Scientist: This site mixes exposed hydrophobic side chains with charged groups and backbone that needs hydrogen-bond partners. How can a small helical binder cover the first while satisfying the rest? The target is a YbjN domain-containing protein from Gleimia hominis.

Target sequence: MSDLTVTFDRVKAAAQRLKWDFDVAEGEETLIAGFEDAFVTVPFQPEVLTCVTFDPNTAVPMDQFDAVAAWANQWNTTCLYGNAYAKVNEHAGNVALVTSAGVPIHEGATDAQLDSWLLTIVGACVHACAEFRAHRQAE

Starting minibinder: MINLSNILKYLREKYPDPEERAEIFVEFVEFLLELMGGDDESVVISYEDSNGNQVVKRVKLSDLREFLKKLGKQ

Predicted starting complex, target first:
Amino acid sequence: MSDLTVTFDRVKAAAQRLKWDFDVAEGEETLIAGFEDAFVTVPFQPEVLTCVTFDPNTAVPMDQFDAVAAWANQWNTTCLYGNAYAKVNEHAGNVALVTSAGVPIHEGATDAQLDSWLLTIVGACVHACAEFRAHRQAE
Amino acid sequence: MINLSNILKYLREKYPDPEERAEIFVEFVEFLLELMGGDDESVVISYEDSNGNQVVKRVKLSDLREFLKKLGKQ
């Protein structure tokens, strides 16, 4: 009988098994990493493990908010997992695409499941960022 | 406490121009703090400086942007 409860220590161990270079915001139980030009955060909560990313290289002036939001909306109608949205960065005075994906964990996970889920939620978010970047370059 | 050692190493390799790196680093940390939603007046930051020394510092949020700009340029 193994305890399958997902803890932040087990999430850190999963990232280590995946050989990720990451930082930790320990008091907030969040992993922090850079992947393929996107900044990835993985906040842990007992009920849900979430990935939230953004790509500062795709930030645009404020007057392009509607264009970013439109891209995100179309992306959301076709993606199987996760979502994208336009976010205003008030301090920088620009707009960025943010992507997120989550997996419920309150029923527990094996190490193999946790490795797969972590890779999946990060992969979904990074993929969406990459597609937006490609869209921006074609314009 | 937020450890930024690896993200700083990543940024130094990815963005060799110090001015560009600093702006991107500030944007990232500000995004991170908004995501976390804290209401503290300061944050504790841990990082490895350019000499390889581990540094832990409490920074007032009012000083944070300037502190992050300097750190990101290193």
């Amino acid at each position: 009988m193994s305890d399958l409860t997902v803890t932040f220590d087990r999430v850190k161990a999963a990232a280590q098994r995946l050989k990720w270079d990451f930082d930790v915001a320990e008091g907030e139980e969040t992993l922090i990493a850079g992947f393929e030009d996107a900044f990835v955060t993985v906040p842990f909560q007992p009920e849900v493990l979430t990935c939230v990313t953004f790509d500062p290289n795709t930030a645009v002036p404020m007057d392009q908010f509607d264009a970013v939001a439109a891209w995100a909306n179309q992306w959301n109608t076709t993606c199987l997992y996760g979502n994208a949205y336009a976010k205003v960065n008030e301090h920088a005075g620009n707009v960025a695409l943010v992507t997120s994906a989550g997996v419920p964990i309150h029923e527990g996970a094996t190490d193999a499941q946790l490795d797969s889920w972590l890779l999946t939620i990060v992969g979904a978010c990074v993929h969406a960022c990459a597609e937006f970047r490609a869209h921006r370059q074609a314009e | 406490m937020i450890n930024l050692s690896n993200i700083l190493k990543y940024l130094r390799e990815k963005y060799p121009d110090p001015e560009e790196r600093a702006e991107i680093f500030v944007e990232f940390v500000e995004f991170l703090l908004e995501l976390m939603g804290g209401d503290d007046e300061s944050v504790v930051i841990s990082y490895e400086d350019s000499n390889g020394n581990q540094v832990v510092k409490r920074v007032k949020l009012s000083d944070l942007r300037e502190f992050l700009k300097k750190l990101g340029k290193q």

Colleague: The binder's opening loop and first helix lie by the target's Asp23 and Phe39, and its second helix crosses a sheet bearing Ile32 and Phe54. All structures and effects here are computed, not measured. Each mutant is compared with the template, the best design so far.

Scientist: Take asparagine in place of the binder's Ser5 and tyrosine in place of Glu27. Ser5's backbone bonds to the target's Asp23, while Glu27 touches Ala92 and bonds to Asn94. Which way does affinity move?

Colleague: It is predicted to stay put, so the template stands. Both bonds persist, and the tyrosine adds contacts, including the target's Phe54 and Pro56, for no net benefit.

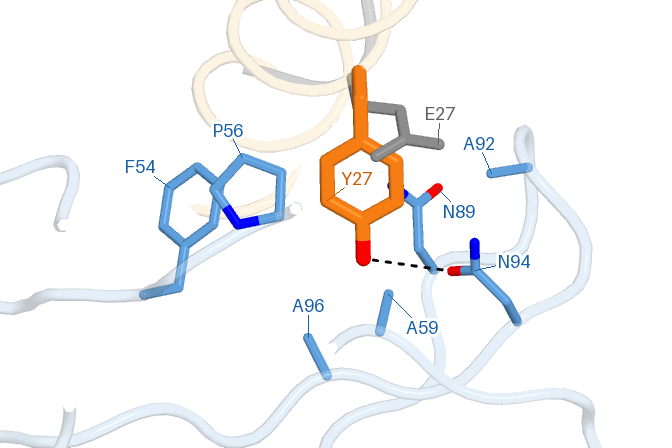
Tyrosine in place of Glu27 near the target's Phe54 and Asn94, with the old side chain gray, the new orange and target residues blue. Each close-up shows one of several predicted models, with close polar atoms joined by dashes; the text follows the consensus of the predictions, so the two can differ.

Scientist: Consider tryptophan in place of Leu4, which grazes the target's Asp23, and methionine in place of Tyr10, which rests on Gly34 and Phe39 and bonds to Asp37's backbone. Stronger or weaker candidate?

Colleague: Weaker, the prediction says. Tryptophan finds no lasting contact, methionine keeps only Phe39, and the opening loop loses its backbone bonds to the target. Either mutation could be responsible.

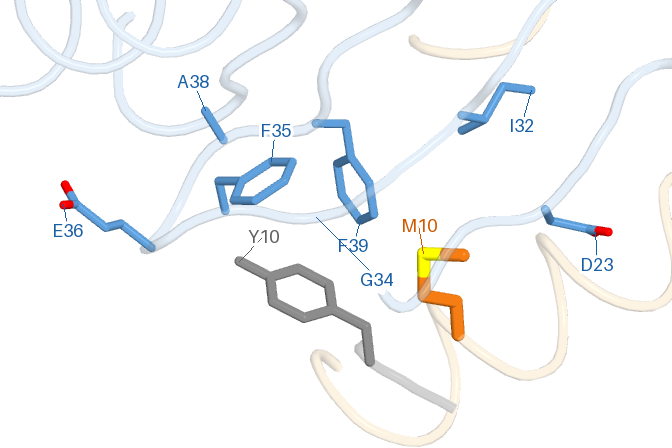
Methionine in place of Tyr10, with the target's Gly34 and Phe39.

Scientist: Is glutamine in place of both Met1 and Leu4 an upgrade? Met1 pairs its backbone with the target's Glu26.

Colleague: No, a predicted downgrade. The binder has no reliable placement, so contacts cannot explain it.

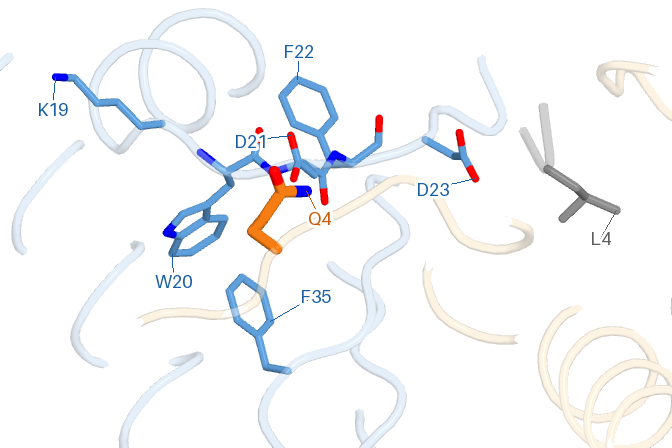
Glutamine in place of Leu4, laid onto the template's pose near the target's Asp23.

Scientist: Ile7 lies against the target's Ala33 and Phe39, its backbone bonded to Asp23. Does serine in place of Ile7, with arginine in place of Leu4, reduce the hold?

Colleague: Yes, the predicted hold drops sharply, and the pose is uncertain. Both mutations remove hydrophobic bulk, which might matter for the binder's own fold.

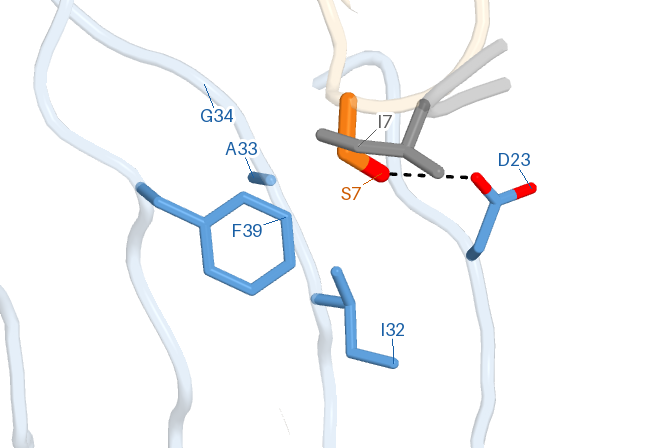
Serine in place of Ile7, with the target's Asp23, Ala33 and Phe39.

Scientist: Does alanine in place of Glu27, the neighbor of the target's Ala92 and Asn94, make a stronger partner?

Colleague: No, an equivalent one in the prediction, and the template stays. Alanine touches the target's Phe54 instead, so the Asn94 bond appears dispensable.

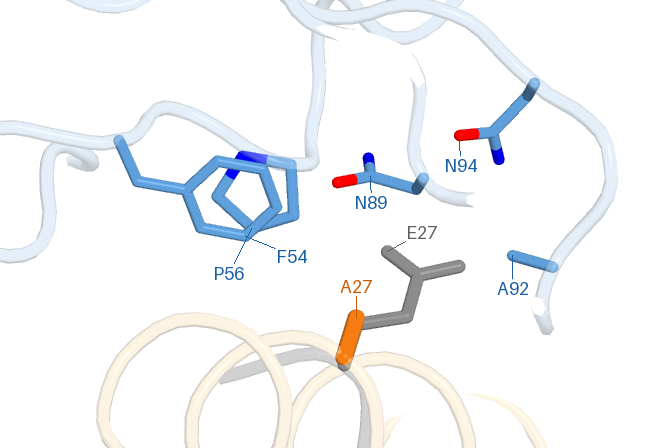
Alanine in place of Glu27, with the target's Phe54, Ala92 and Asn94.

Scientist: Where does affinity go with methionine in place of Ile7, on the target's Ala33 and Phe39, and valine in place of Glu34, which forms a salt bridge with Lys87?

Colleague: Nowhere, as modelled, so neither is kept. Methionine preserves isoleucine's contacts, and valine trades the bridge for the target's Asn89 and Glu90. The bridge seems replaceable, at least in this pairing.

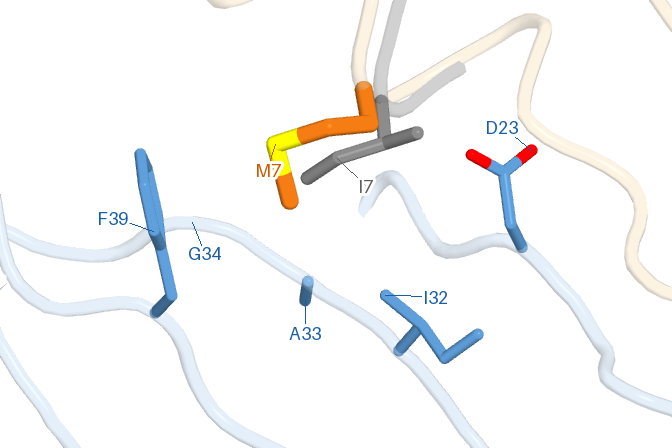
Methionine in place of Ile7, with the target's Ala33 and Phe39.

Scientist: Asn6 touches and hydrogen-bonds to the target's Phe22 and Asp23. Is the candidate stronger or weaker with tryptophan in place of Asn6 and leucine in place of Glu27?

Colleague: Predicted weaker, without a trustworthy pose. Since position 27 tolerates alanine, I suspect the bulky tryptophan, but it isn't tested alone.

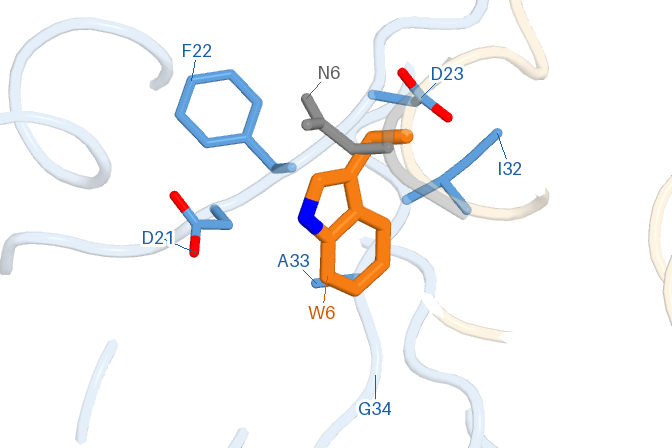
Tryptophan in place of Asn6, with the target's Asp21, Phe22 and Asp23.

Scientist: What about histidine in place of that same Asn6, with phenylalanine in place of Tyr10, which bonds to the target's Asp37 backbone? An upgrade?

Colleague: Yes, a large predicted upgrade, and the new template. Histidine keeps the bond to the target's Phe22 backbone and reaches Asp21. Phenylalanine gives up the Asp37 bond but covers Gly34, Glu36 and Phe39. A ring without a hydroxyl may settle better there, though the mutations share the credit.

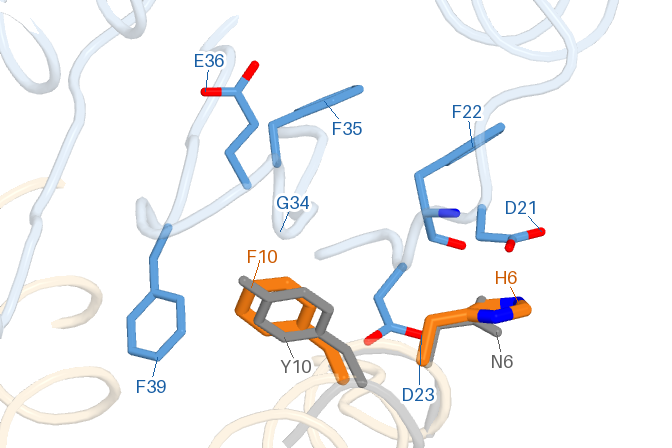
Phenylalanine in place of Tyr10 and histidine in place of Asn6, with the target's Asp21, Phe22, Gly34 and Phe39.

Scientist: Take tyrosine in place of Ser5, backbone-bonded to the target's Asp23, and isoleucine in place of Leu32, which meets the target's Ile32 and Thr41. Is the hold reduced?

Colleague: Yes, in the prediction. Tyrosine keeps only the backbone bond, and isoleucine loses Thr41. Branching nearer the backbone may shorten its reach, though tyrosine could also be at fault.

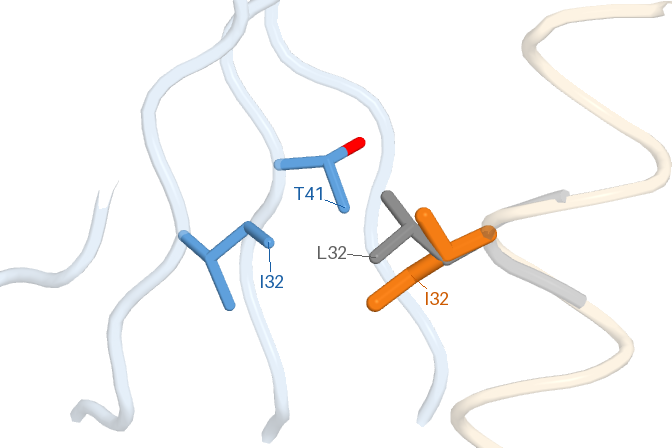
Isoleucine in place of Leu32, with the target's Ile32 and Thr41.

Scientist: Asn3 sits against the target's Asp23 and pairs its backbone with Val24. Does serine in place of Asn3 give a stronger partner?

Colleague: Yes, a stronger one is predicted, and it becomes the template. Serine keeps those contacts and adds a hydrogen bond to Asp23. Its short hydroxyl side chain is probably well placed for that carboxylate.

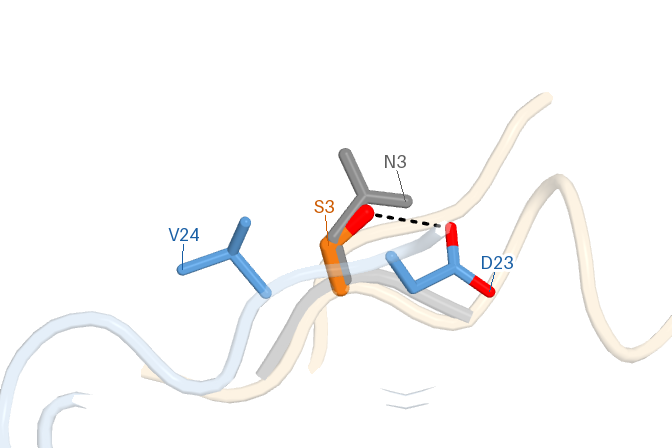
Serine in place of Asn3, with the target's Asp23 and Val24.

Scientist: Ile7 now touches the target's Ile32, Ala33 and Phe39, and Arg65 touches His91. How does affinity move with leucine in place of Ile7 and methionine in place of Arg65?

Colleague: Downward, as computed. Methionine still meets His91, while leucine keeps Phe39 but loses Ile32 and Ala33. The altered shape or the missing charge could be the cost.

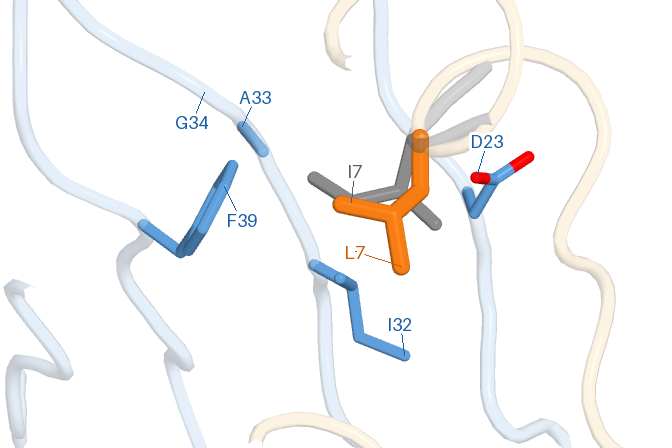
Leucine in place of Ile7, with the target's Ile32, Ala33 and Phe39.

Scientist: Phe28 sits among the target's Ile32, Phe39, Thr41 and Phe54. Stronger or weaker with leucine in place of Phe28?

Colleague: Far weaker, by the prediction. Leucine keeps both phenylalanines and picks up Pro56, but loses Ile32 and Thr41. Hydrophobicity alone seems insufficient without the broad ring spanning this patch.

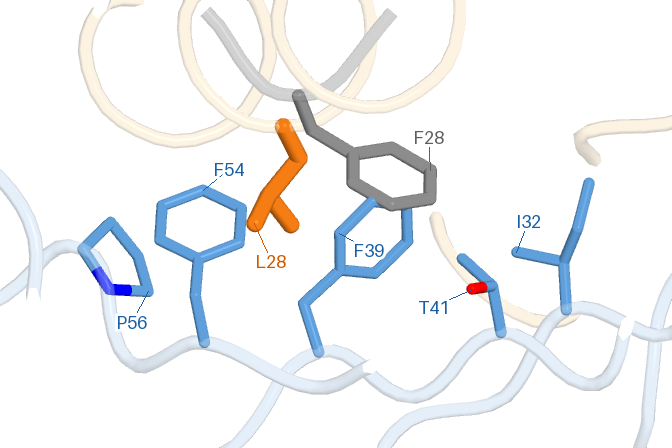
Leucine in place of Phe28, with the target's Ile32, Phe39, Thr41 and Phe54.

Scientist: Is methionine in place of that Phe28 an upgrade when joined by tyrosine in place of Leu35, which lies on the target's Thr41 and Val52?

Colleague: No, a predicted downgrade. Methionine touches only the target's Phe39 and Pro56, and tyrosine swaps Thr41 for Pro43. That fits a need for the ring at 28, with tyrosine's share unknown.

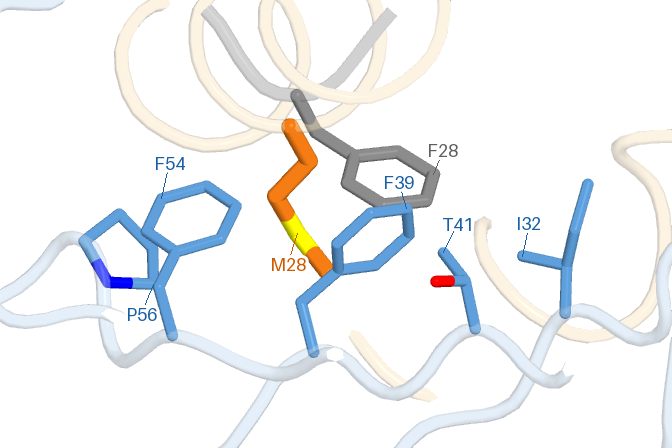
Methionine in place of Phe28, with the target's Phe39, Phe54 and Pro56.

Scientist: Leu11 rests on the target's Phe39, and Phe31 on Thr53, Phe54 and Lys87. Do glutamate in place of Leu11 and leucine in place of Phe31 loosen the hold?

Colleague: Yes, the modelled hold is looser. Glutamate brings a charge against Phe39, and leucine no longer reaches Thr53. Both plausibly make poorer cover for the surface.

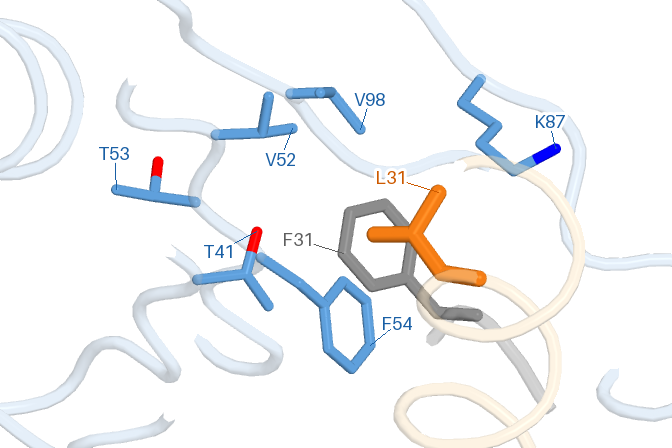
Leucine in place of Phe31, with the target's Thr53, Phe54 and Lys87.

Scientist: Do we get a stronger partner with arginine in place of Leu4, at the fringe of the target's Asp23, and tryptophan in place of Glu27, now on Phe54 and Ala92?

Colleague: No, a much weaker one is predicted, with no dependable pose. Every mutant replacing Leu4 fares worse, hinting at a structural role, but each carries a second mutation.

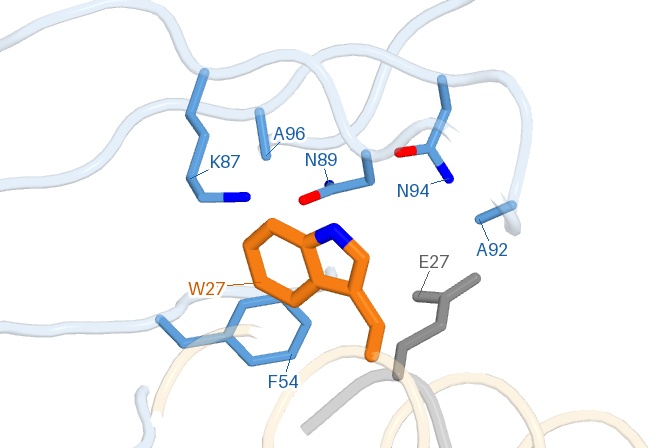
Tryptophan in place of Glu27, laid onto the template's pose near the target's Phe54 and Ala92.

Scientist: Which way does affinity go with valine in place of Ser5, by the target's Asp23, and histidine in place of Phe28, between Ile32 and Phe54?

Colleague: Steeply downward in the prediction. Valine keeps the backbone bond, but histidine, like leucine, loses the target's Ile32 and Thr41. A smaller, polar ring seems a poor substitute, though valine may contribute.

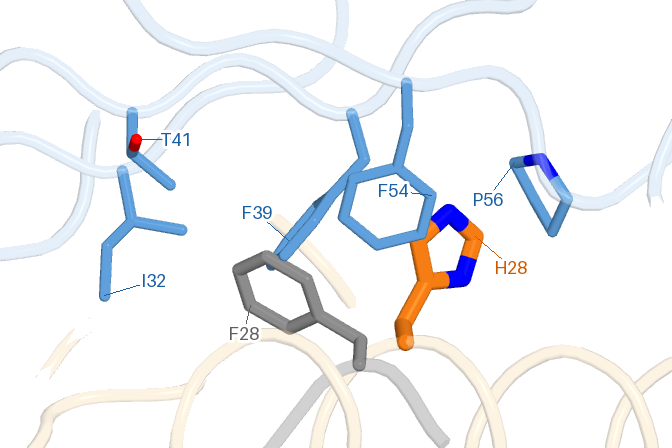
Histidine in place of Phe28, with the target's Ile32, Phe39, Thr41 and Phe54.

Scientist: Pair glutamate in place of Leu11, on the target's Phe39, with arginine in place of Glu34, bridged to Lys87. Stronger or weaker?

Colleague: Much weaker, as predicted. Glutamate again abuts Phe39, and arginine makes no stable contact. Valine is tolerated at 34, so repulsion from Lys87 or the charge at 11 seems likelier than the lost bridge alone.

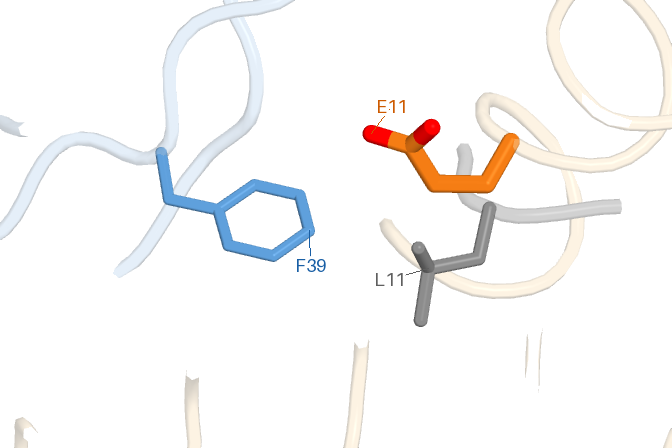
Glutamate in place of Leu11, with the target's Phe39.

Scientist: Is threonine in place of Ile7, with isoleucine in place of Gly38, an upgrade? Ile7 covers the target's Ile32, Ala33 and Phe39, while Gly38 has no regular contact.

Colleague: Yes, a predicted upgrade, and the new template. Threonine gives up Ile32 and Ala33 but keeps Phe39 and adds a side-chain bond to Asp23, and isoleucine reaches the target's Glu28. Either may drive the gain. Threonine has a methyl group to offer Phe39 that serine lacks, but the serine mutant also replaces Leu4, which clouds the comparison.

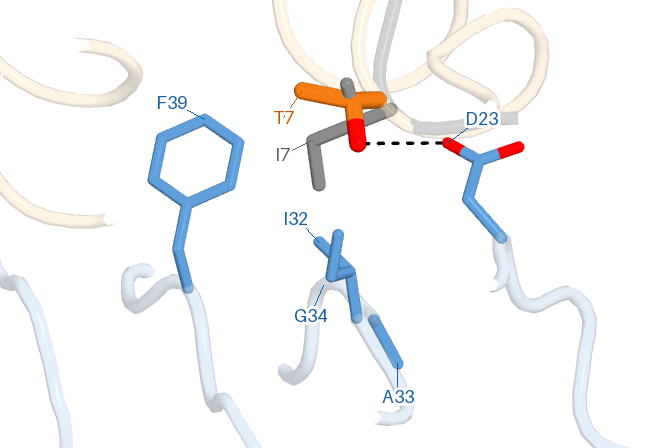
Threonine in place of Ile7, with the target's Asp23 and Phe39.

Scientist: His6 lies along the target's Asp21, Phe22 and Asp23, and Ser5's backbone bonds to Asp23. Do threonine in place of Ser5 and asparagine in place of His6 reduce the hold?

Colleague: No, the predicted hold is unaffected, and the template stays. Both backbone bonds to Asp23 survive, and asparagine bonds to Phe22's backbone. This hints that Phe10 matters more than His6 in their joint gain, without proving it.

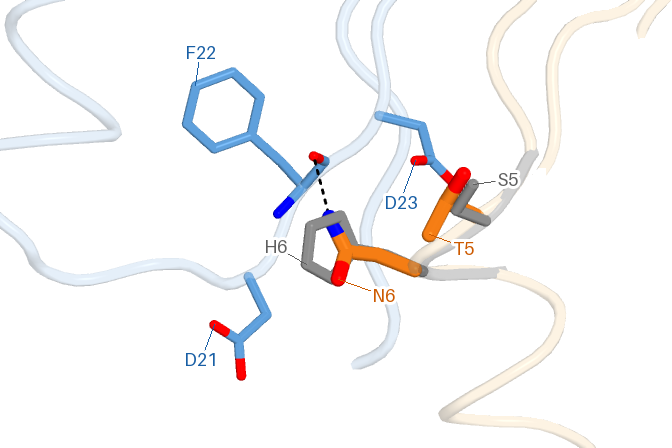
Asparagine in place of His6 and threonine in place of Ser5, with the target's Asp21, Phe22 and Asp23.

Scientist: Which design comes out best?

Colleague: The one carrying Ser3, His6, Thr7, Phe10 and Ile38. It is predicted to bind far better than the start, with a confidently modelled interface.

Its sequence: MISLSHTLKFLREKYPDPEERAEIFVEFVEFLLELMGIDDESVVISYEDSNGNQVVKRVKLSDLREFLKKLGKQ

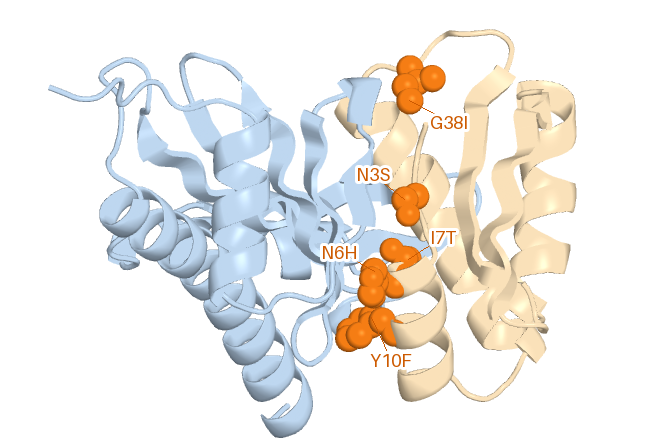
The final complex, with the target pale blue, the binder pale orange and side chains that differ from the start as orange spheres.

Scientist: So what does this target want from a binder?

Colleague: The predictions favor a hydrophobic center with well-placed hydrogen bonds beside it. The binder's Phe28 is the clearest requirement, spanning the target's Ile32, Phe39, Thr41 and Phe54. Around it they favor phenylalanine at 10 and 31 and leucine at 11, 32 and 35, though that evidence comes from paired mutations. The target's Asp23 suits small hydroxyl side chains, serine at binder position 3 and probably threonine at 7. Histidine or asparagine serves at 6, isoleucine at 38 may help, and 27 tolerates alanine or tyrosine.

They argue against smaller or polar residues at 28 and, less certainly, against glutamate at 11, arginine at 34, tryptophan at 6 and replacing Leu4.